# Refining a nanobody against mouse Fgd5

Target, from mouse FYVE, RhoGEF and PH domain-containing protein 5 (Fgd5): RALVIAQELLSSEKAYVQMLQHLSLDFHGAVLRALENVEQEGREPLAQEELRQGLRELPAICDLHQGILESLEQRLGDCGEGQPQVADIFLAREQEFEHHAAHILQFDRYLGLLAESCLLSPRLATTVREFEQSSQGGGQSMKHRMLRVVQRLFQYQVLLTDYLNNLCPDSAEYDNTQSALTLISKVTDRANES

Starting nanobody: QLQLVETGGGLVKPGGSLRLSCVVSGFTFSRYWMAWVRQAPGKELEWVSSISSGGSYTYYEDSVKGRFTISTDNAKNTLYLQMSSLKPEDTAVYYCARESTYFRSLDEYFDHWGQGTQVTVSS

Folding the sequences together gives this model.
């Protein structure tokens, strides 16, 4: 049963990385180009600089999750023998999670800055609208699609809790999974903004 | 057996209020993100609001922000949507949905749905 949950972790990480690649390559690039045009007109609000800086974190978040995916593929590609061992993949990236936690959990704030910036820049508003109309998703708002960036940390909590409950309590993997859950829980508790 | 059952819909005049409820059974409610999704006549499904597992973070589509409030009561396994300042544009079937934890594609936003409750806003 633990192996089945580890395979679900792998499968969902593949989908998450695909989403991050789409956002990082297409949306992020288009917004930054639109912000460049506003800057060249000599009227860049401070909120747009904050937005630009926040959006530059998205490639780093994508790289973090690509690394997790590659490690999961390697560990579970050797499948069928013994208990899976995946918890250390998260523990090995403790500093990366802690570093990116505020940006991941504040992603809603960056979407708010984007919305405000669109009111001030018709070019940016057009760019965002074109991206929304061109992307897949069947009527899901850009905001809900982007919320997946935040949701992944909470999905790890569910996945790792289910995983833990199917491990032998005496195993090293059980202890490592408890530590991984503690790490993720600290990250999700950090930016507790109403 | 996993079930999501919406209630609280009805006919209301513009400017009015309604409170939708979604009673959940068959899973540990507080472990999952929950959402409200609506479909106006002849339109696509539209995400309205989401609430994080545990209830600490709430999110809203821009058109409803400030008018709608999503909340949970974990003791009753119930999700709520308090709607106020209702407009004719809010007329739709409102669905309770569980956000996918184990999505395998970009199209898998929700894994379980209620049957919906009709909200009609008209004079």

The site was mostly helical. The nanobody's CDR3 lay across target residues E8 to M19 and H144 to D162, CDR1 and CDR2 gathered around target L147 and F154, and the framework met target K143. Numbering runs sequentially along each chain, without an antibody scheme.

All structures and outcomes were computed, with a model's judgment of the interface standing in for an assay. Each design was built on, and compared with, the best so far, called the parent.

## CDR3 and its neighboring loops

The first design combined E99S, T101H and E108Q. E99 had hydrogen-bonded to target H144 and Q151, T101 had rested against target V158, and the E108 backbone had bonded to target R148. Against Fgd5, the variant was predicted to perform far worse than the parent. It could not be placed reliably, so blaming the loss of E99's bonds would be a guess.

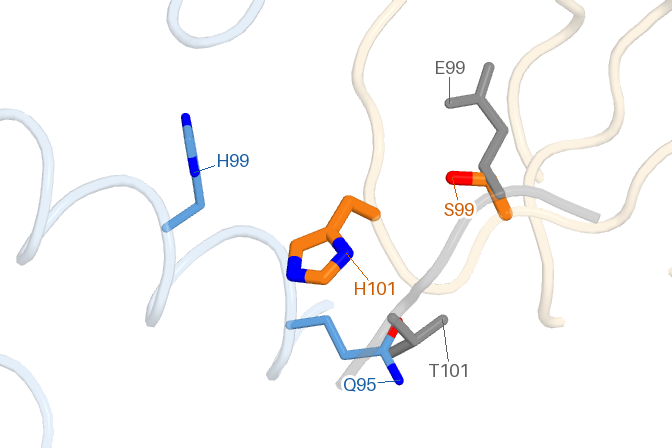
T101H and E99S near target Q95 and H99, with the parent overlaid on the new pose, old side chains gray, new ones orange and target residues blue. Here and below, any dashes link polar atoms that lie close in one sampled model; the text follows the consensus of the predictions, so the two can differ.

Next came Y57H, T101I, F103E and L106F. Y57 had touched target F154, A191 and N192; T101, target V158; F103, target A15, Y16, R148 and Q155; and L106, target M19. The predicted effect was stronger binding, and this design became the parent. H57 hydrogen-bonded to target A191 and S194, I101 spread over target Q155, V158 and L159, E103 formed a salt bridge with target R148, and F106 stayed on target M19. Broader packing and the charge pair may both have helped.

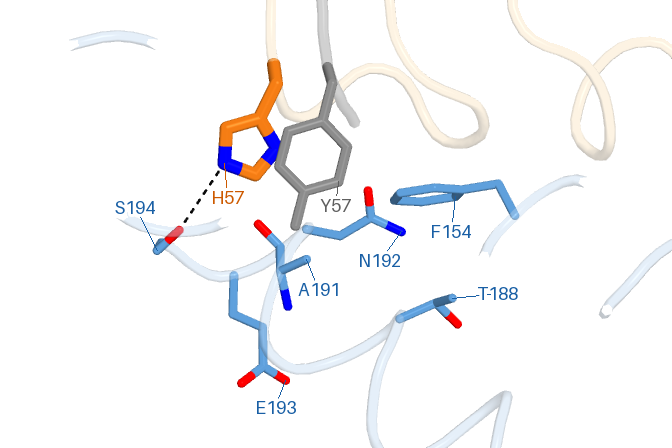
Y57H beside target F154, A191, N192 and S194.

R31D, S52I, R104Y and F110S followed. R31 had formed a salt bridge with target D162, and F110 had leaned on target Q140 and H144, while S52 and R104 had made little contact. The predicted outcome was a large loss of affinity. No dependable pose emerged, though an aspartate facing acidic target D162 and the loss of an aromatic ring were plausible causes.

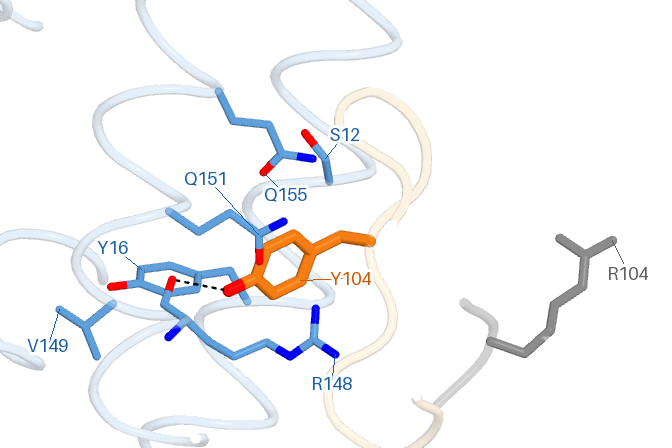
R104Y near target S12, Y16, R148 and Q155, with the parent overlaid on the new pose.

## CDR2 and the patch around target F154

A35H, H57Y and I101V replaced an alanine with no lasting contact, the histidine bonded to target A191 and S194, and the isoleucine on target Q155, V158 and L159. In the model, this variant behaved much like the parent, which was kept. Y57 reached target L105 and F154, V101 retained target V158 and L159, and H35 grazed target Q151. E99 lost its bonds to target H144 and R148, perhaps offsetting the added packing.

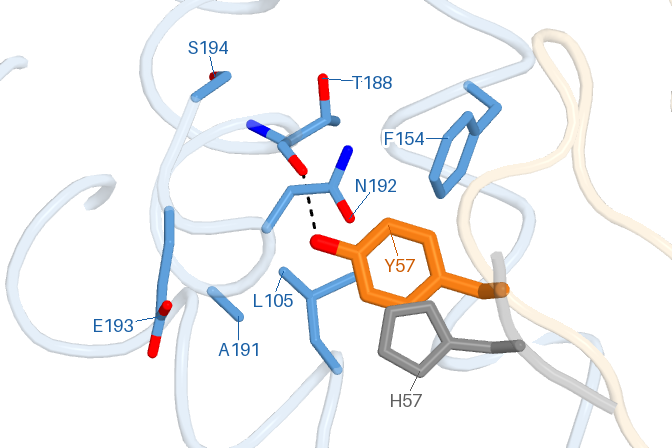
H57Y among target L105, F154, T188 and A191.

Another design carried S53F, H57V, I101M and F110Y. S53 had only brushed target F154, H57 had met target A191, N192 and S194, I101 had covered target Q155, V158 and L159, and F110 had touched target Q140 and H144. It was predicted to perform on par with the parent and was set aside. F53 and V57 both contacted target F154, and Y110 hydrogen-bonded to target G138 and H144, but M101 kept only target Q155. Gains and losses may have balanced.

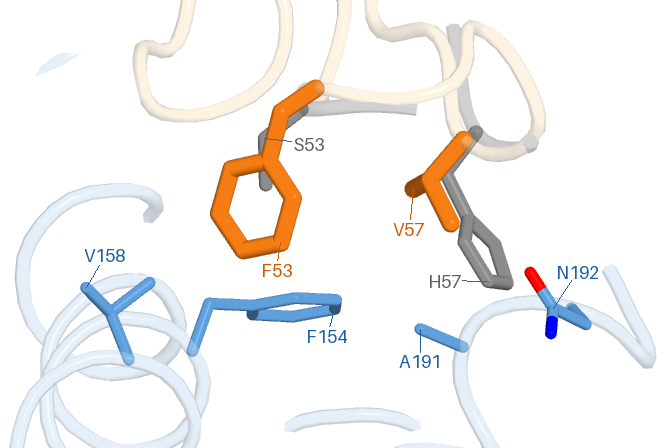
H57V and S53F near target F154, V158, A191 and N192, with the parent overlaid on the new pose.

H57Y and I101V were then joined by R104K and F106W. H57 and I101 still sat by target A191 and V158, respectively, while R104 had skimmed target S11 and A15 and F106 had touched target M19. Binding was expected to become slightly stronger, and this became the parent. Y57 regained target F154, V101 preserved isoleucine's contacts, K104 remained peripheral, and W106 spanned target M19, H22 and R145. The larger ring possibly supplied the small gain, although it was never tested alone.

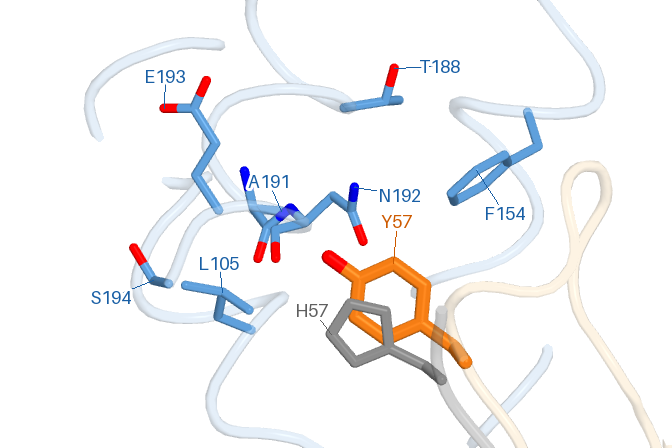
H57Y with target F154, A191, N192 and S194.

## CDR1 and the tip of CDR3

R31F, W33L, Y57H, E103I and S105I came together. R31 and E103 had paired with target D162 and R148, W33 had nestled among target L147, V150, Q151 and F154, Y57 had also touched target F154, and S105 had grazed target A15. The prediction was a large drop in affinity. The binder's placement was uncertain, but removing both salt bridges while shrinking a well-packed tryptophan probably cost too much.

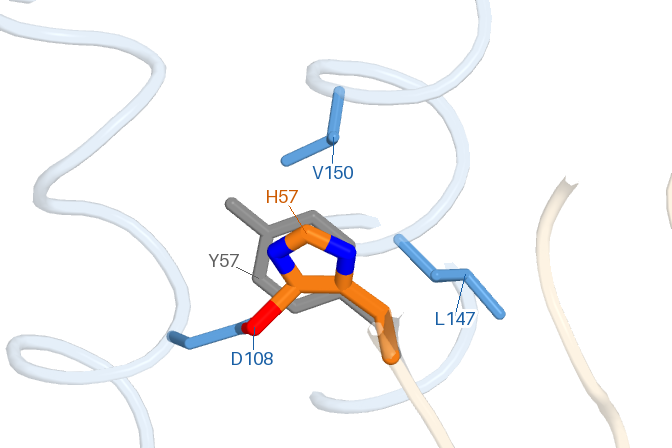
Y57H near target D108, L147 and V150, with the parent overlaid on the new pose.

The next replacements were Y57W, V101N, E103Y, K104N and W106E. Y57 had lain against target F154, V101 against target V158 and L159, and W106 against target M19, H22 and R145; E103 had paired with target R148, and K104 had hardly engaged. The variant was modelled as a weaker binder. W57 added target I104, and Y103 packed against target A15 and Y16 and hydrogen-bonded to target R148, but N101, N104 and E106 made only glancing contacts. Lost nonpolar packing at position 101 may have contributed.

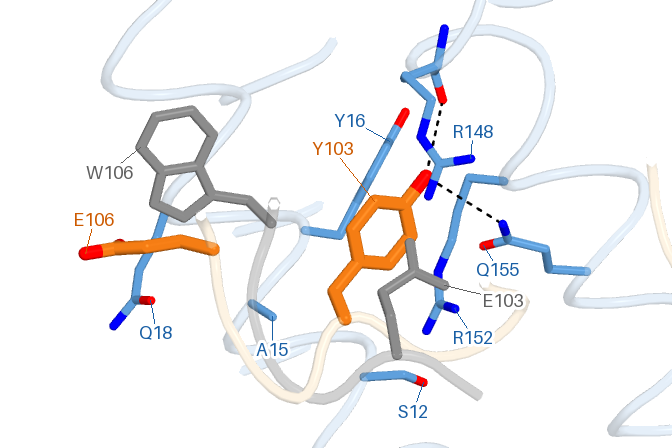
E103Y and W106E with target A15, Y16, Q18, R148 and Q155.

S53P, K65Y, E103M, K104R and W106E were applied to the same parent. S53 and K104 had scarcely reached the target, K65 had sat near the similarly charged target K143, E103 had paired with target R148, and W106 had covered target M19, H22 and R145. This variant was predicted to outperform the parent and replaced it.

P53 pressed on target F154, M103 settled among target S12, A15, Y16 and R148, and R104 formed a salt bridge with target E8. E106 touched target Q18 and M19 and hydrogen-bonded to target H22. Y65 made no lasting contact but may have relieved repulsion. W106E had now appeared in both a predicted loss and a predicted gain, suggesting that the accompanying replacements mattered.

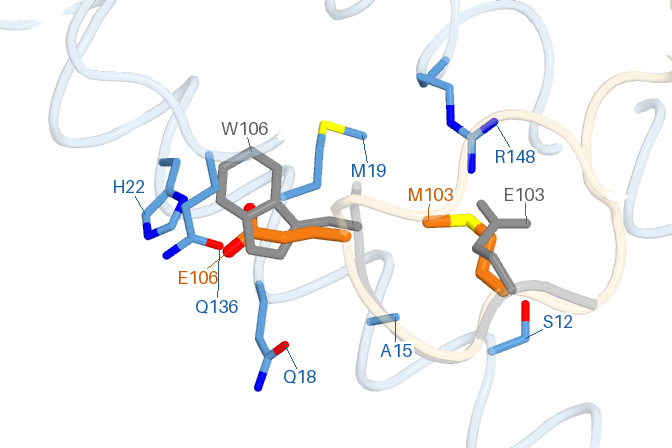
E103M and W106E with target S12, A15, Q18, M19, H22 and R148.

## The far side of CDR3, with CDR2

D107Y alone replaced an aspartate that had grazed target G137. The expected effect was neither stronger nor weaker binding. Y107 merely brushed target Q136, so this position seemed to contribute little.

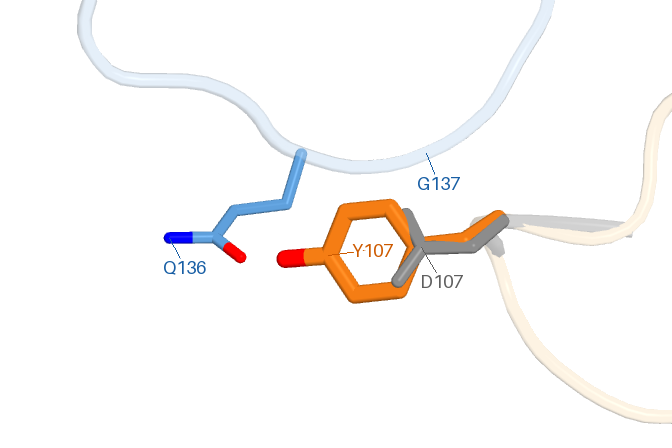
D107Y beside target Q136 and G137.

Y57H was then paired with E108D. Y57 had packed against target I104, F154 and N192, and E108 had bonded through its backbone to target R148. The predicted outcome was essentially unchanged affinity. H57 gave up some packing but kept hydrogen bonds to target A191 and N192, while D108 retained the backbone bond. Those shared interactions may have sufficed.

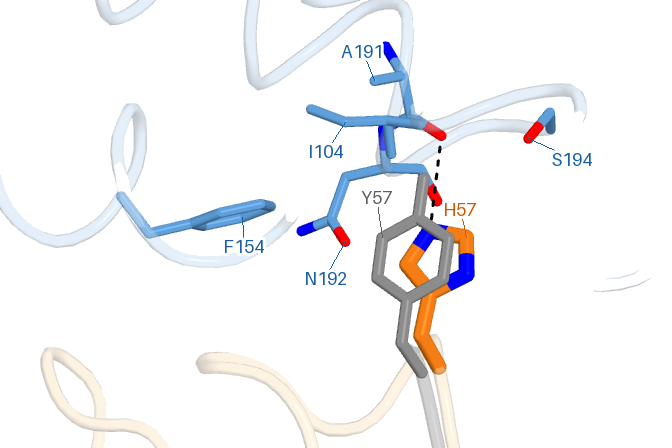
Y57H with target I104, F154, A191 and N192.

Y59I, D107S and Y109S came next. Y59 had rested on target F107 and L147, D107 had skimmed target G137, and Y109 had lain along target H144, R145 and R148. The variant behaved as a compromised binder in the model. I59 still touched target L147 and both serines found hydrogen bonds, but S109 lacked the packing on target H144 and R145. Small polar contacts apparently could not make up for the missing rings.

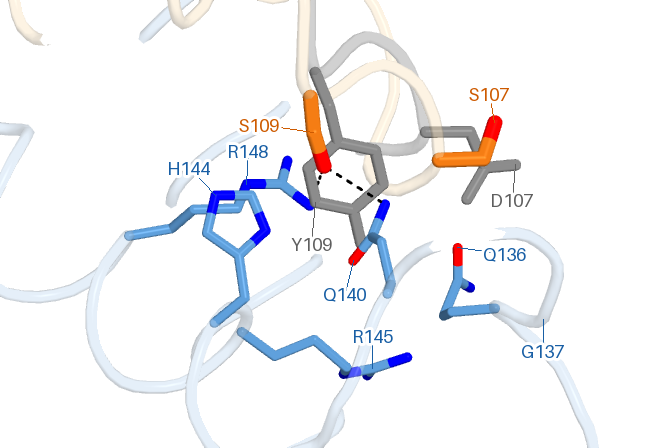
Y109S and D107S with target Q136, Q140, H144, R145 and R148.

D107Y and E108D were also combined, changing the residues beside target G137 and R148. The variant was predicted to perform about as well as the parent. Y107 packed against target Q136 and G137, while D108 kept only a faint contact with target R148, possibly an even trade.

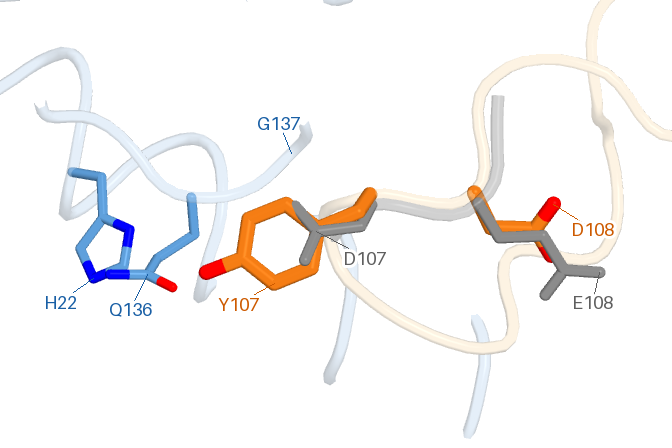
D107Y and E108D near target H22, Q136 and G137.

D107H again replaced the aspartate that had skimmed target G137. Predicted binding stayed about the same. H107 touched and hydrogen-bonded to target Q136, but such a bond at the rim probably offered little over a bond to water.

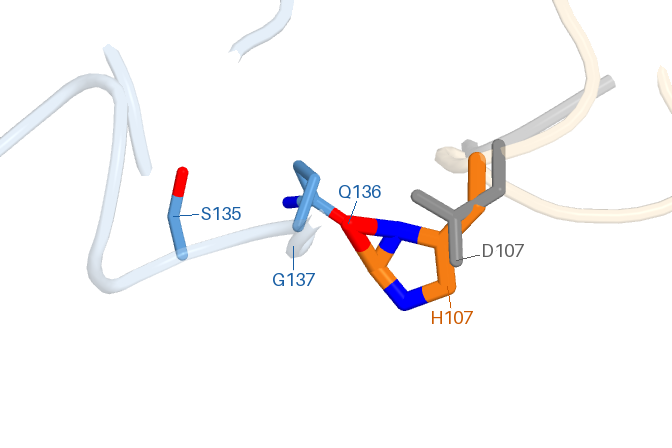
D107H beside target S135, Q136 and G137.

## The whole interface

The best design was the one produced by S53P, K65Y, E103M, K104R and W106E. It had a confidently modelled interface and was predicted to bind far better than the starting nanobody, from which it differed by S53P, K65Y, T101V, F103M and L106E.

Final nanobody: QLQLVETGGGLVKPGGSLRLSCVVSGFTFSRYWMAWVRQAPGKELEWVSSISPGGSYTYYEDSVYGRFTISTDNAKNTLYLQMSSLKPEDTAVYYCARESVYMRSEDEYFDHWGQGTQVTVSS

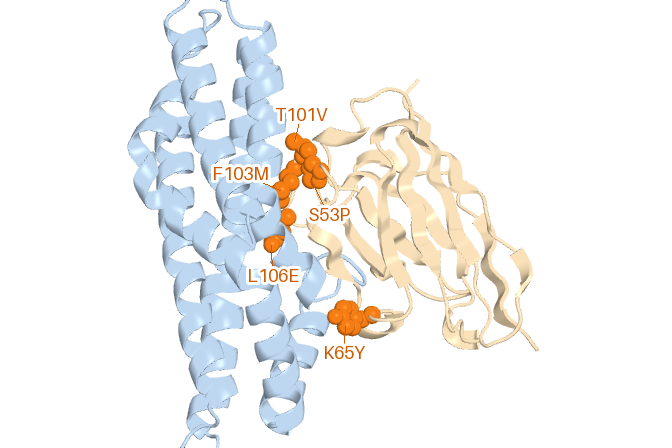
The final complex, with the target pale blue, the binder pale orange and side chains that differ from the start as orange spheres.

The predictions favored an aromatic core: binder W33, Y57 and Y59 around target L147 and F154, and binder W47, Y109 and F110 around target H144. Polar anchors surrounded it, with binder D62 on target K143, E99 on target H144 and Q151, Y102 on target D162, and R104 on target E8.

Favored designs placed a branched nonpolar residue, valine or isoleucine, at binder position 101. Position 103 accommodated glutamate for a salt bridge or methionine for packing, and position 106 an aromatic ring or glutamate. Position 57 tolerated histidine, and position 107 was indifferent to tyrosine or histidine.

The predictions disfavored combinations that shrank W33, Y59, Y109 or F110, removed the charges of R31 or E99, or put histidine or asparagine at position 101. Every predicted gain and loss involved several replacements, so these preferences applied more firmly to the combinations than to any single residue.